# Exploring a minibinder interface with glucosamine 6-phosphate N-acetyltransferase

The target is a eukaryotic glucosamine 6-phosphate N-acetyltransferase.

Target sequence: MSKRSDTYKVAVIEDLDKRQIIATATLVVELKFIRGCAKCGHIEDVVVDSTYRGLRLGLRVIEALMAAAQELGCYKVILDCSEDNVPFYEKCGLTRKEVQMVKYL

Starting binder: GKKKYKLYIYPDSRLRAFAKYAGMDVREFLKLVQRNIKALNALFRLMKEYEKNPEGIKKKIKEFFKALKKELQ

Predicted starting complex, target first:
């Protein structure tokens, strides 16, 4: 496996008046050897400063990373979220698909 | 109205370069900055400064993240 099997992009939003980052999310692009080395985007670590709610900052970072994933040739973008956040991600254009199974080691 | 919330996207090559300067694997580097608001803001400031003085920023990155890793041990 090459040393660069994944591609990363980090989106942030700055409050220009306060010069502080108030929202962030990460795109990880996985190269899948199944399907002729297709690319799958994973959105992770979505954080919006709670004092800035109601400004659609989460939507902005997700939309920016979706556009970046499309430019990179990803055939899909996936993420995991709590039940409470499903409506938010549906507004971002994602649909509920599967459930996460986890085992901590 | 005037926009006061600006969005930036940092490319893979820039993130990997900064991780290298920090002496970290890129996945370790990203987990550190995603979990630590001071590291996230420091990364953002250093990214803005990089275009003006790439060589000077290399040293700042090494020193900042070396110190941050030590504090978090």
């Amino acid at each position: 496996m090459s040393k660069r099997s994944d591609t990363y992009k980090v989106a942030v939003i700055e409050d220009l008046d306060k010069r502080q980052i108030i929202a962030t999310a990460t795109l990880v692009v996985e190269l899948k050897f199944i399907r002729g080395c297709a690319k799958c985007g994973h959105i992770e670590d979505v954080v919006v400063d709670s004092t800035y709610r109601g400004l659609r900052l989460g939507l902005r970072v997700i939309e920016a990373l979706m556009a970046a994933a499309q430019e990179l040739g990803c055939y899909k973008v996936i993420l995991d979220c709590s039940e409470d956040n499903v409506p938010f991600y549906e507004k971002c254009g994602l649909t509920r698909k599967e459930v996460q199974m986890v085992k901590y080691l | 109205g005037k926009k006061k919330y600006k969005l930036y996207i940092y490319p893979d090559s820039r993130l990997r370069a900064f991780a290298k300067y920090a002496g970290m694997d890129v996945r370790e580097f990203l987990k550190l900055v995603q979990r630590n608001i001071k590291a996230l803001n420091a990364l953002f400031r250093l990214m803005k400064e990089y275009e003006k003085n790439p060589e000077g920023i290399k040293k700042k990155i090494k020193e900042f993240f070396k110190a941050l890793k030590k504090e978090l041990q």

All structures and outcomes here are computed predictions, and none has been checked by experiment.

## The binder's strand and first helix

Q: What does L7R+Y8G, in the binder's strand, do?

A: It is expected to hurt badly, so the starting binder remains the working design, on which new mutants are built. Binder Leu7 nestles against target Ile13, Arg60, Val61 and Ala64. Arginine loses Val61, though it forms a salt bridge with target Glu63. Glycine keeps the backbone pairing with target Val12 but removes binder Tyr8's side-chain contacts. Either change could contribute.

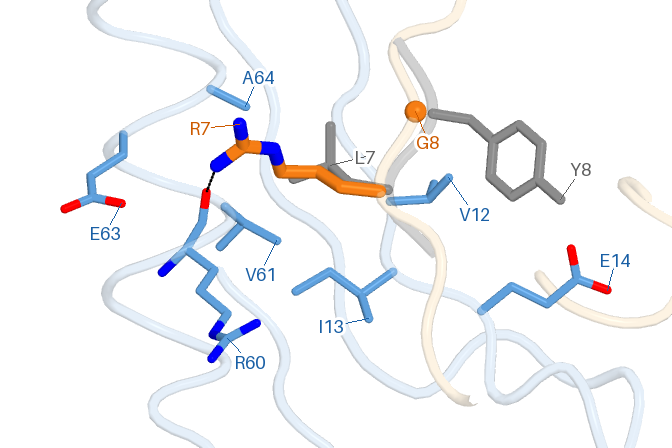
L7R+Y8G near target Val12, Ile13, Glu14, Arg60 and Glu63, with old side chains gray, new ones orange and target residues blue. Throughout, dashed lines are the polar contacts of just the one model drawn; the text follows the consensus of the predictions, so the two can differ.

Q: How does D12E, a longer acid in the first helix, fare?

A: This change is expected to hurt and is dropped. Binder Asp12 forms a salt bridge with target Arg4 and hydrogen bonds to the backbone of target Tyr8. Glutamate's side chain bonds to target Thr7 instead, and binder Arg16 loses its hold on target Asp6 and Tyr8. Reach seems to matter even when charge is preserved.

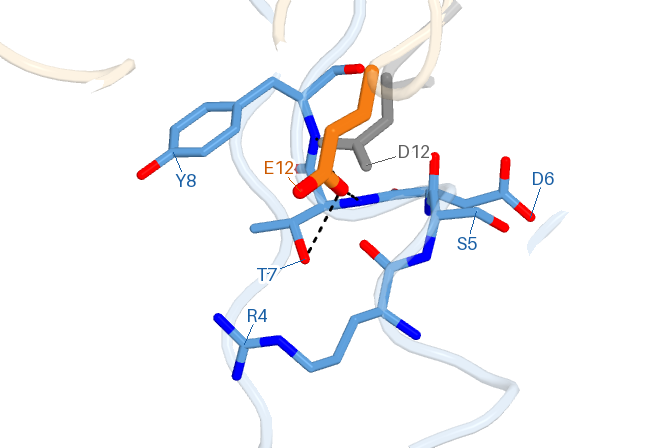
D12E beside target Arg4, Asp6, Thr7 and Tyr8.

Q: What about D12A+N41F, in the first and third helices?

A: The pair is expected to hurt greatly. Alanine cannot make binder Asp12's salt bridge or side-chain hydrogen bond. Phenylalanine lies against target Arg19, Gln20 and Ile21 but forfeits binder Asn41's bond to the Ile21 backbone. Lost polar contacts at either site may be responsible.

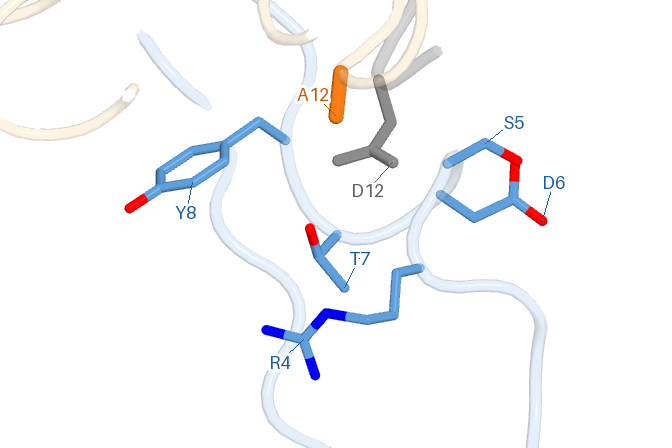
D12A with target Arg4 through Tyr8.

Q: What follows from R27V+L30V in the second helix?

A: It is expected to hurt severely. Binder Arg27 and Leu30 both rest against target Tyr8, with arginine adding a hydrogen bond. Binder Val27 keeps only the packing, and Val30 makes no lasting contact. Valine may be too short, and it suits helices less well, but the two effects cannot be separated.

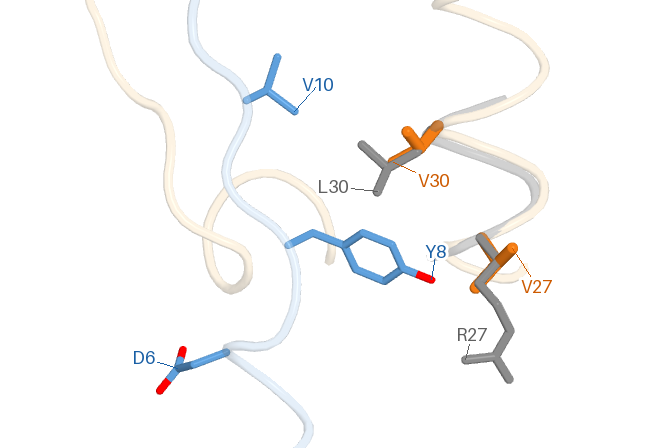
R27V+L30V near target Asp6, Tyr8 and Val10.

Q: And a larger residue in that helix, L30W?

A: Tryptophan is also expected to hurt a great deal. It leaves target Tyr8 for target Val10 and Thr26, hydrogen bonding to the latter, while binder Asp12 and Arg16 lose their links to target Arg4 and Asp6. The bulky ring may unsettle the neighboring helix.

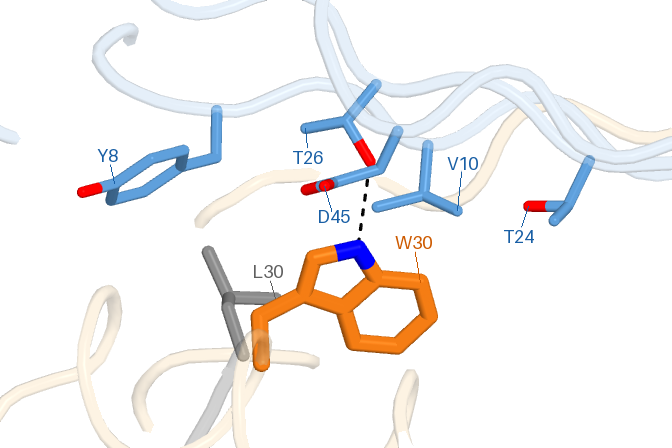
L30W among target Tyr8, Val10 and Thr26.

Q: What comes of Y10H+L15A, in the strand and first helix?

A: Together they are expected to hurt substantially. Histidine retains binder Tyr10's backbone pairing with target Val10 and its contact with target Val12. Alanine loses binder Leu15's packing against target Tyr8, Lys9 and Val10. That makes L15A the likelier cause, though it is not tested alone.

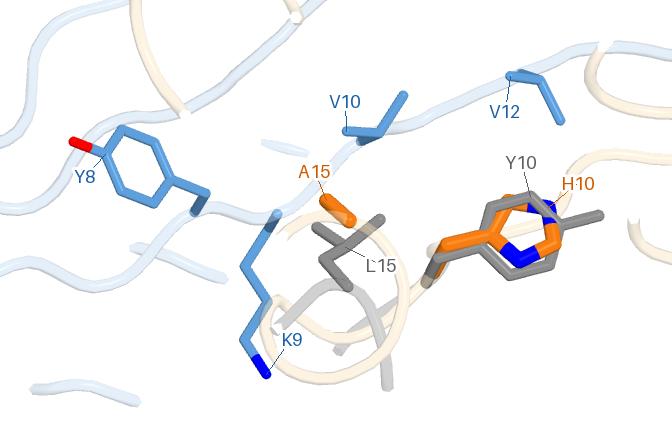
Y10H+L15A with target Tyr8, Lys9, Val10 and Val12.

Q: How does L7M+R16Q, in the same two segments, compare?

A: This mutant is expected to hurt. Methionine touches the same target residues as binder Leu7. Glutamine loses binder Arg16's hydrogen bond to the target Asp6 backbone and only grazes target Tyr8. Those losses could explain the result, but methionine may share the blame.

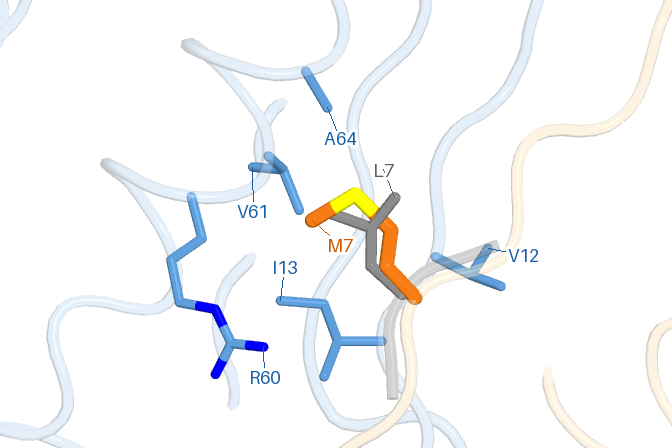
L7M beside target Ile13, Arg60, Val61 and Ala64.

Q: What does the strand change Y8G do alone?

A: Even alone, it is expected to hurt badly. The backbone pairing survives, but binder Tyr8's packing against target Val12 and hydrogen bond to target Glu14 vanish. Pairing alone appears insufficient, and flexible glycine may also loosen the strand.

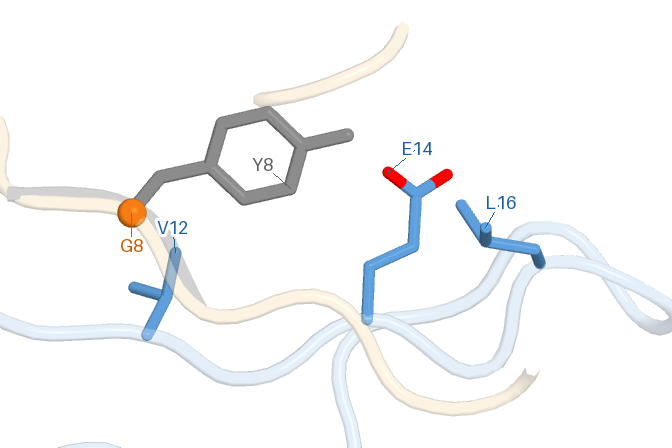
Y8G near target Val12, Glu14 and Leu16.

Q: What if the first helix takes a proline, D12P?

A: Proline is expected to hurt, so the starting binder is still the working design. The ring touches target Ser5, Asp6 and Tyr8, but it has neither a charge nor a backbone NH. Binder Asp12's bonds to target Arg4 and Tyr8 disappear, and packing apparently cannot replace them.

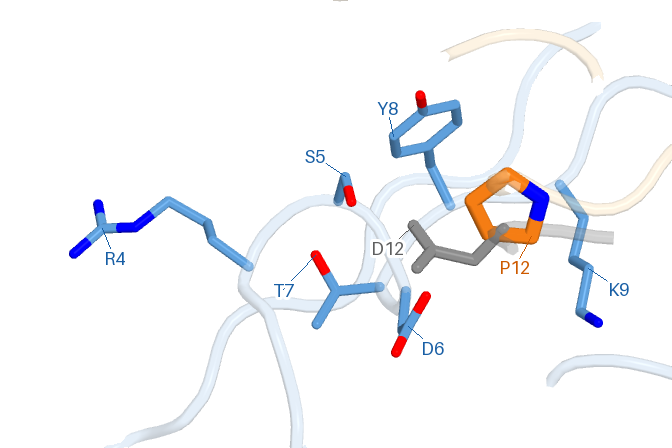
D12P with target Arg4 through Lys9.

## The binder's N-terminus, strand and third helix

Q: What is the effect of G1N, at the binder's N-terminus?

A: It is expected to help and joins the working design. Neither glycine nor asparagine makes lasting contact with the target, and binder Phe44 loses its contact with target Val12. The contacts do not explain this gain.

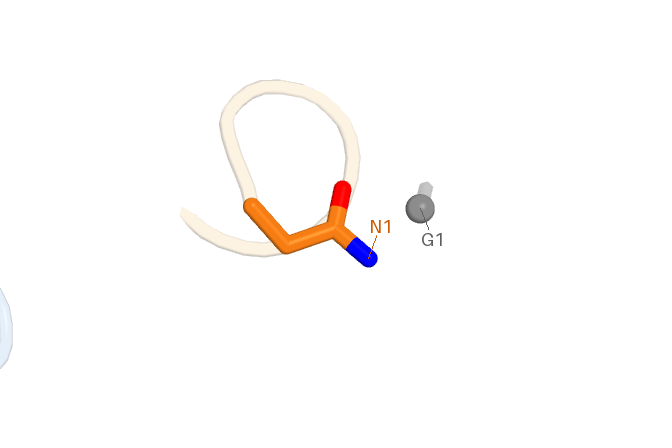
G1N, with the old binder overlaid on the new pose and no target residue near enough to draw.

Q: How does Y10L fare in the strand?

A: Leucine is expected to help and is carried forward with G1N. Like tyrosine, it pairs with the target Val10 backbone and lies against target Val10 and Val12. Elsewhere, binder Phe44 regains target Val12, and binder Asn41 bonds to the target Ile21 backbone. A smaller aliphatic side chain may fit these valines better and let the third helix settle.

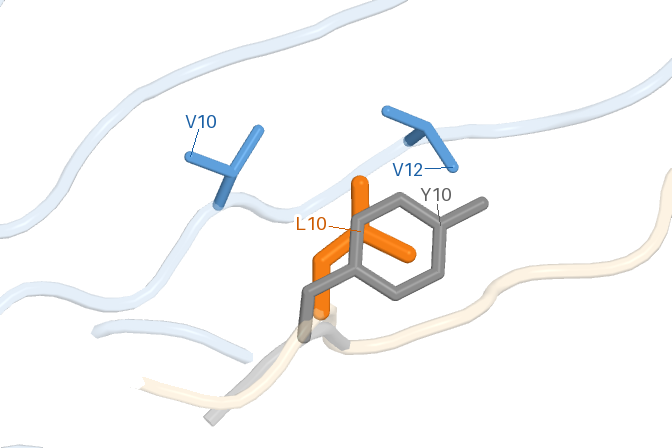
Y10L against target Val10 and Val12.

Q: What does I37M do in the third helix?

A: It is expected to make little difference and is not kept. Binder Ile37 only brushes target Ile21, whereas methionine rests against it, and binder Leu40 picks up target Val12. This extra packing seems insufficient by itself.

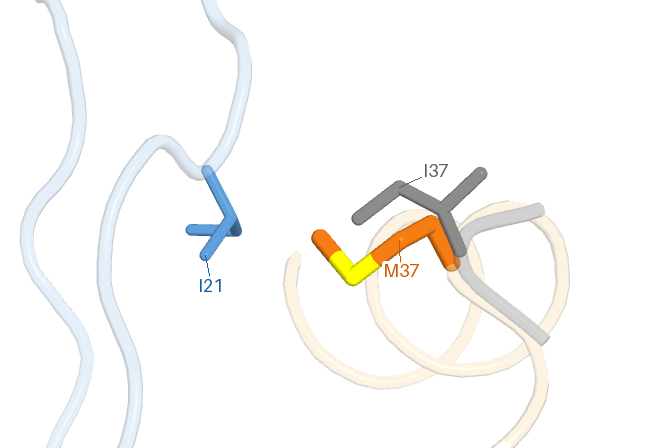
I37M beside target Ile21.

Q: What happens with Y8L in the strand?

A: This change is expected to hurt sharply. Leucine preserves the backbone pairing but, like glycine, loses the side-chain contacts with target Val12 and Glu14. Hydrophobicity is apparently not enough here: tyrosine offers both a broad ring and a hydrogen bond donor.

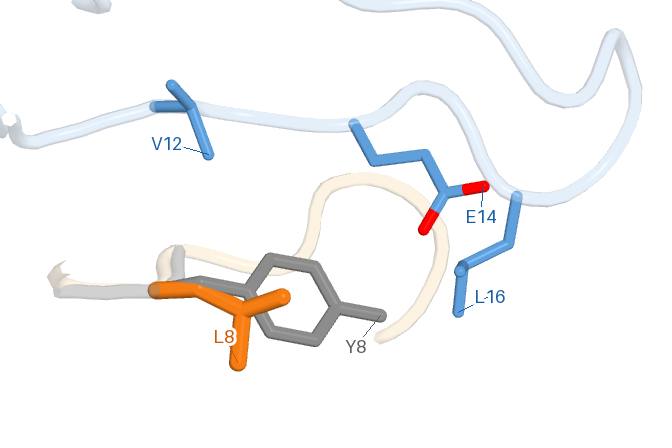
Y8L near target Val12, Glu14 and Leu16.

Q: And Y5P, where the strand begins?

A: The expected effect is neutral, and tyrosine stays. Proline keeps contact with target Ile22 and the backbone bond to target Arg60, but loses target Asp15, Tyr52 and Leu55. Binder Lys4 stops pairing with target Leu16, which binder Lys3 now touches. Binder Tyr5's ring may contribute less than its broad contact suggests.

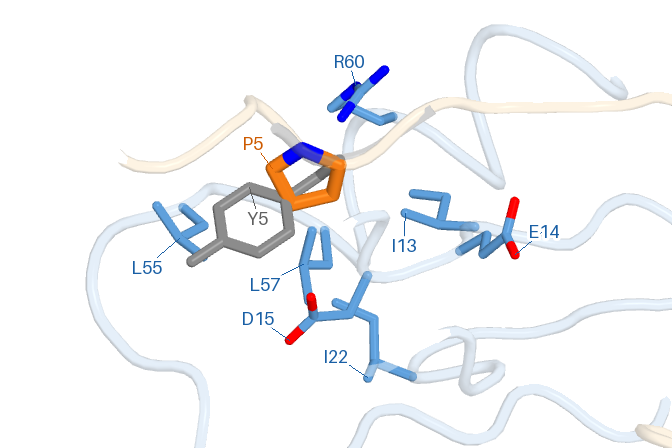
Y5P with target Asp15, Ile22, Leu55 and Arg60.

## The second and third helices, and the strand's side chains

Q: What does Q34S+I37M, in the second and third helices, do?

A: The pair is expected to help, and both changes enter the working design. Binder Gln34 hydrogen bonds to target Thr26, whereas serine bonds to target Asp45. Methionine again meets target Ile21. Since I37M alone is neutral, serine's hydroxyl pairing with the acid probably supplies the gain, perhaps in concert with methionine.

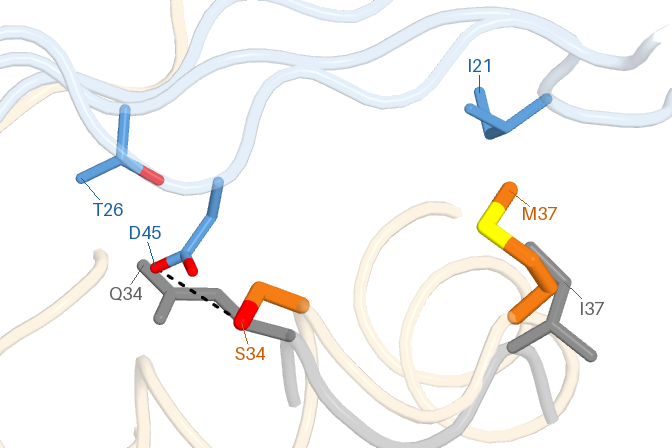
Q34S+I37M with target Ile21, Thr26 and Asp45.

Q: How does V26Y, in the second helix, compare?

A: It is expected neither to help nor to hurt, so valine stays. Both side chains lean on target Tyr8. The larger ring finds no new partner, while binder Leu10 and Leu15 lose some packing, so added bulk seems to offer nothing here.

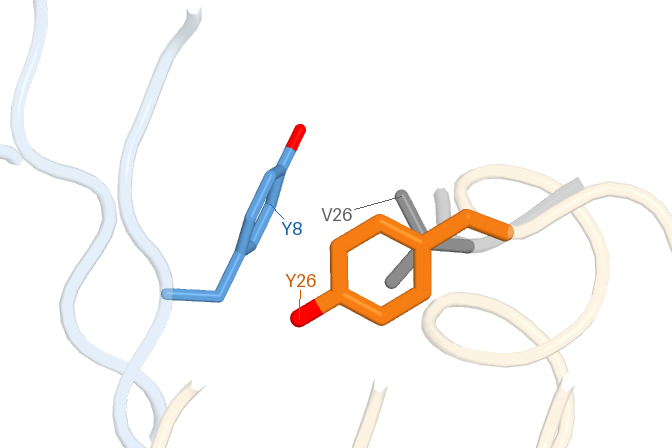
V26Y beside target Tyr8.

Q: What results from Y8W+L10Q in the strand?

A: This mutant is expected to hurt heavily. Tryptophan keeps binder Tyr8's packing with target Val12 and hydrogen bond to target Glu14. Glutamine keeps the backbone pairing but loses binder Leu10's packing with target Val10 and Val12. A polar group facing valines is the likelier problem, although tryptophan cannot be cleared.

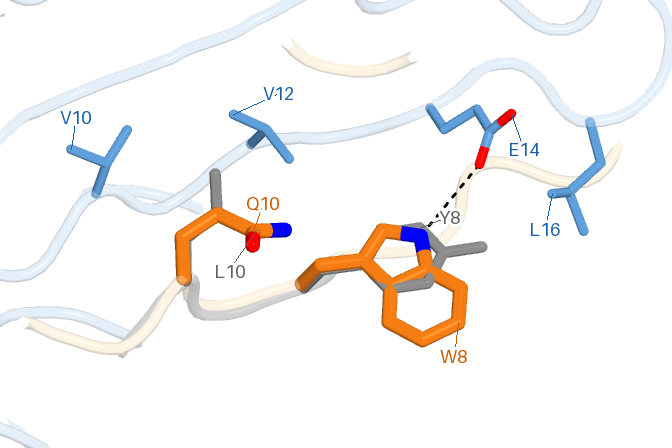
Y8W+L10Q near target Val10, Val12 and Glu14.

Q: What about R45Y in the third helix?

A: No real change is expected, and it is not adopted. Binder Arg45 hardly reaches target Arg19. Tyrosine touches target Glu14, Arg19 and Gln20, hydrogen bonding to the first and to the backbones of the others. Binder Lys4 meanwhile loses its salt bridge with target Asp17, which may offset the new contacts.

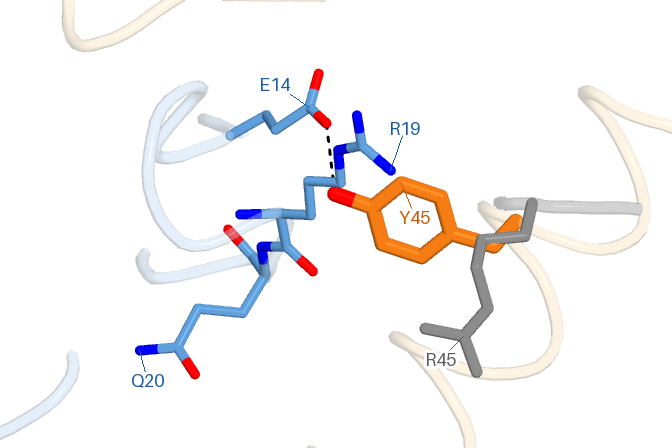
R45Y with target Glu14, Arg19 and Gln20.

Q: How does L7D+I9W fare in the strand?

A: It is expected to hurt greatly and is discarded. Aspartate forms a salt bridge with target Arg60 but gives up binder Leu7's contacts with target Val61 and Ala64. Tryptophan keeps binder Ile9's partners, target Lys9 and Ala11, and adds target Val10, Ala64, Leu65 and Ala68. A charge in a nonpolar site, crowding by the ring, or both could be responsible.

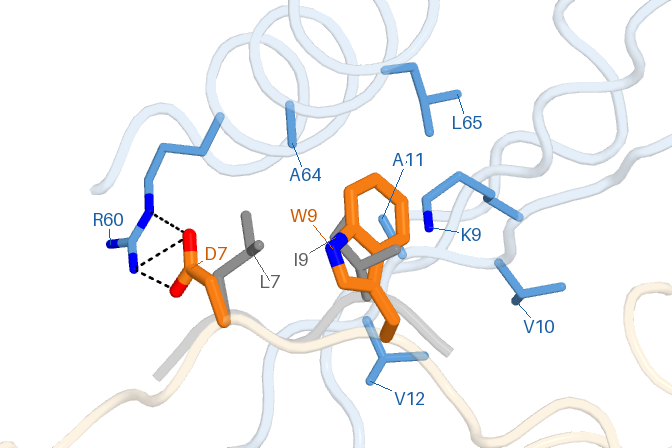
L7D+I9W among target Lys9, Ala11, Arg60, Ala64 and Leu65.

## The whole interface

The best design carries G1N+Y10L+Q34S+I37M. It is predicted to be far better than the starting binder, and its interface is modelled with confidence.

Final binder: NKKKYKLYILPDSRLRAFAKYAGMDVREFLKLVSRNMKALNALFRLMKEYEKNPEGIKKKIKEFFKALKKELQ

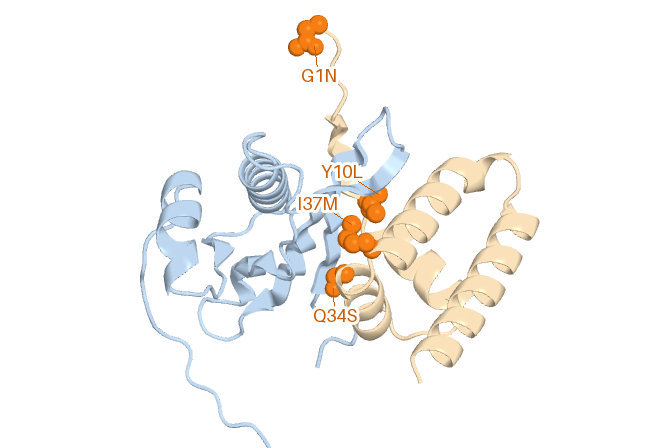
The final complex, with the target pale blue, the binder pale orange and side chains that differ from the start as orange spheres.

The predictions favor a binder strand whose backbone pairs with target Val10, Val12 and Glu14. Along it, they prefer nonpolar Leu7 facing target Ile13, Val61 and Ala64, the ring and hydroxyl of Tyr8 reaching target Val12 and Glu14, and aliphatic Leu10 over target Val10 and Val12.

Around target Tyr8, the favored binder keeps Leu15 and Leu30 for packing, along with the long side chains of Arg16 and Arg27. Binder Asp12 outperforms each replacement tried, possibly through its bonds to the target backbone, since its salt bridge with target Arg4 is absent from the final model. Farther along, the predictions favor small, polar binder Ser34 beside target Asp45, accompanied by binder Met37, which joins Leu40, Asn41 and Phe44 around target Ile21. Binder Asn1 is preferred for no evident reason.

The predictions argue against glycine or leucine at binder position 8, glutamate or proline at 12, and tryptophan at 30. Less directly, paired changes caution against charge at 7, polar replacements for Leu10, and shorter side chains at 15, 16, 27 and 30. Extra bulk at 26 and extra contacts at 45 bring no expected benefit.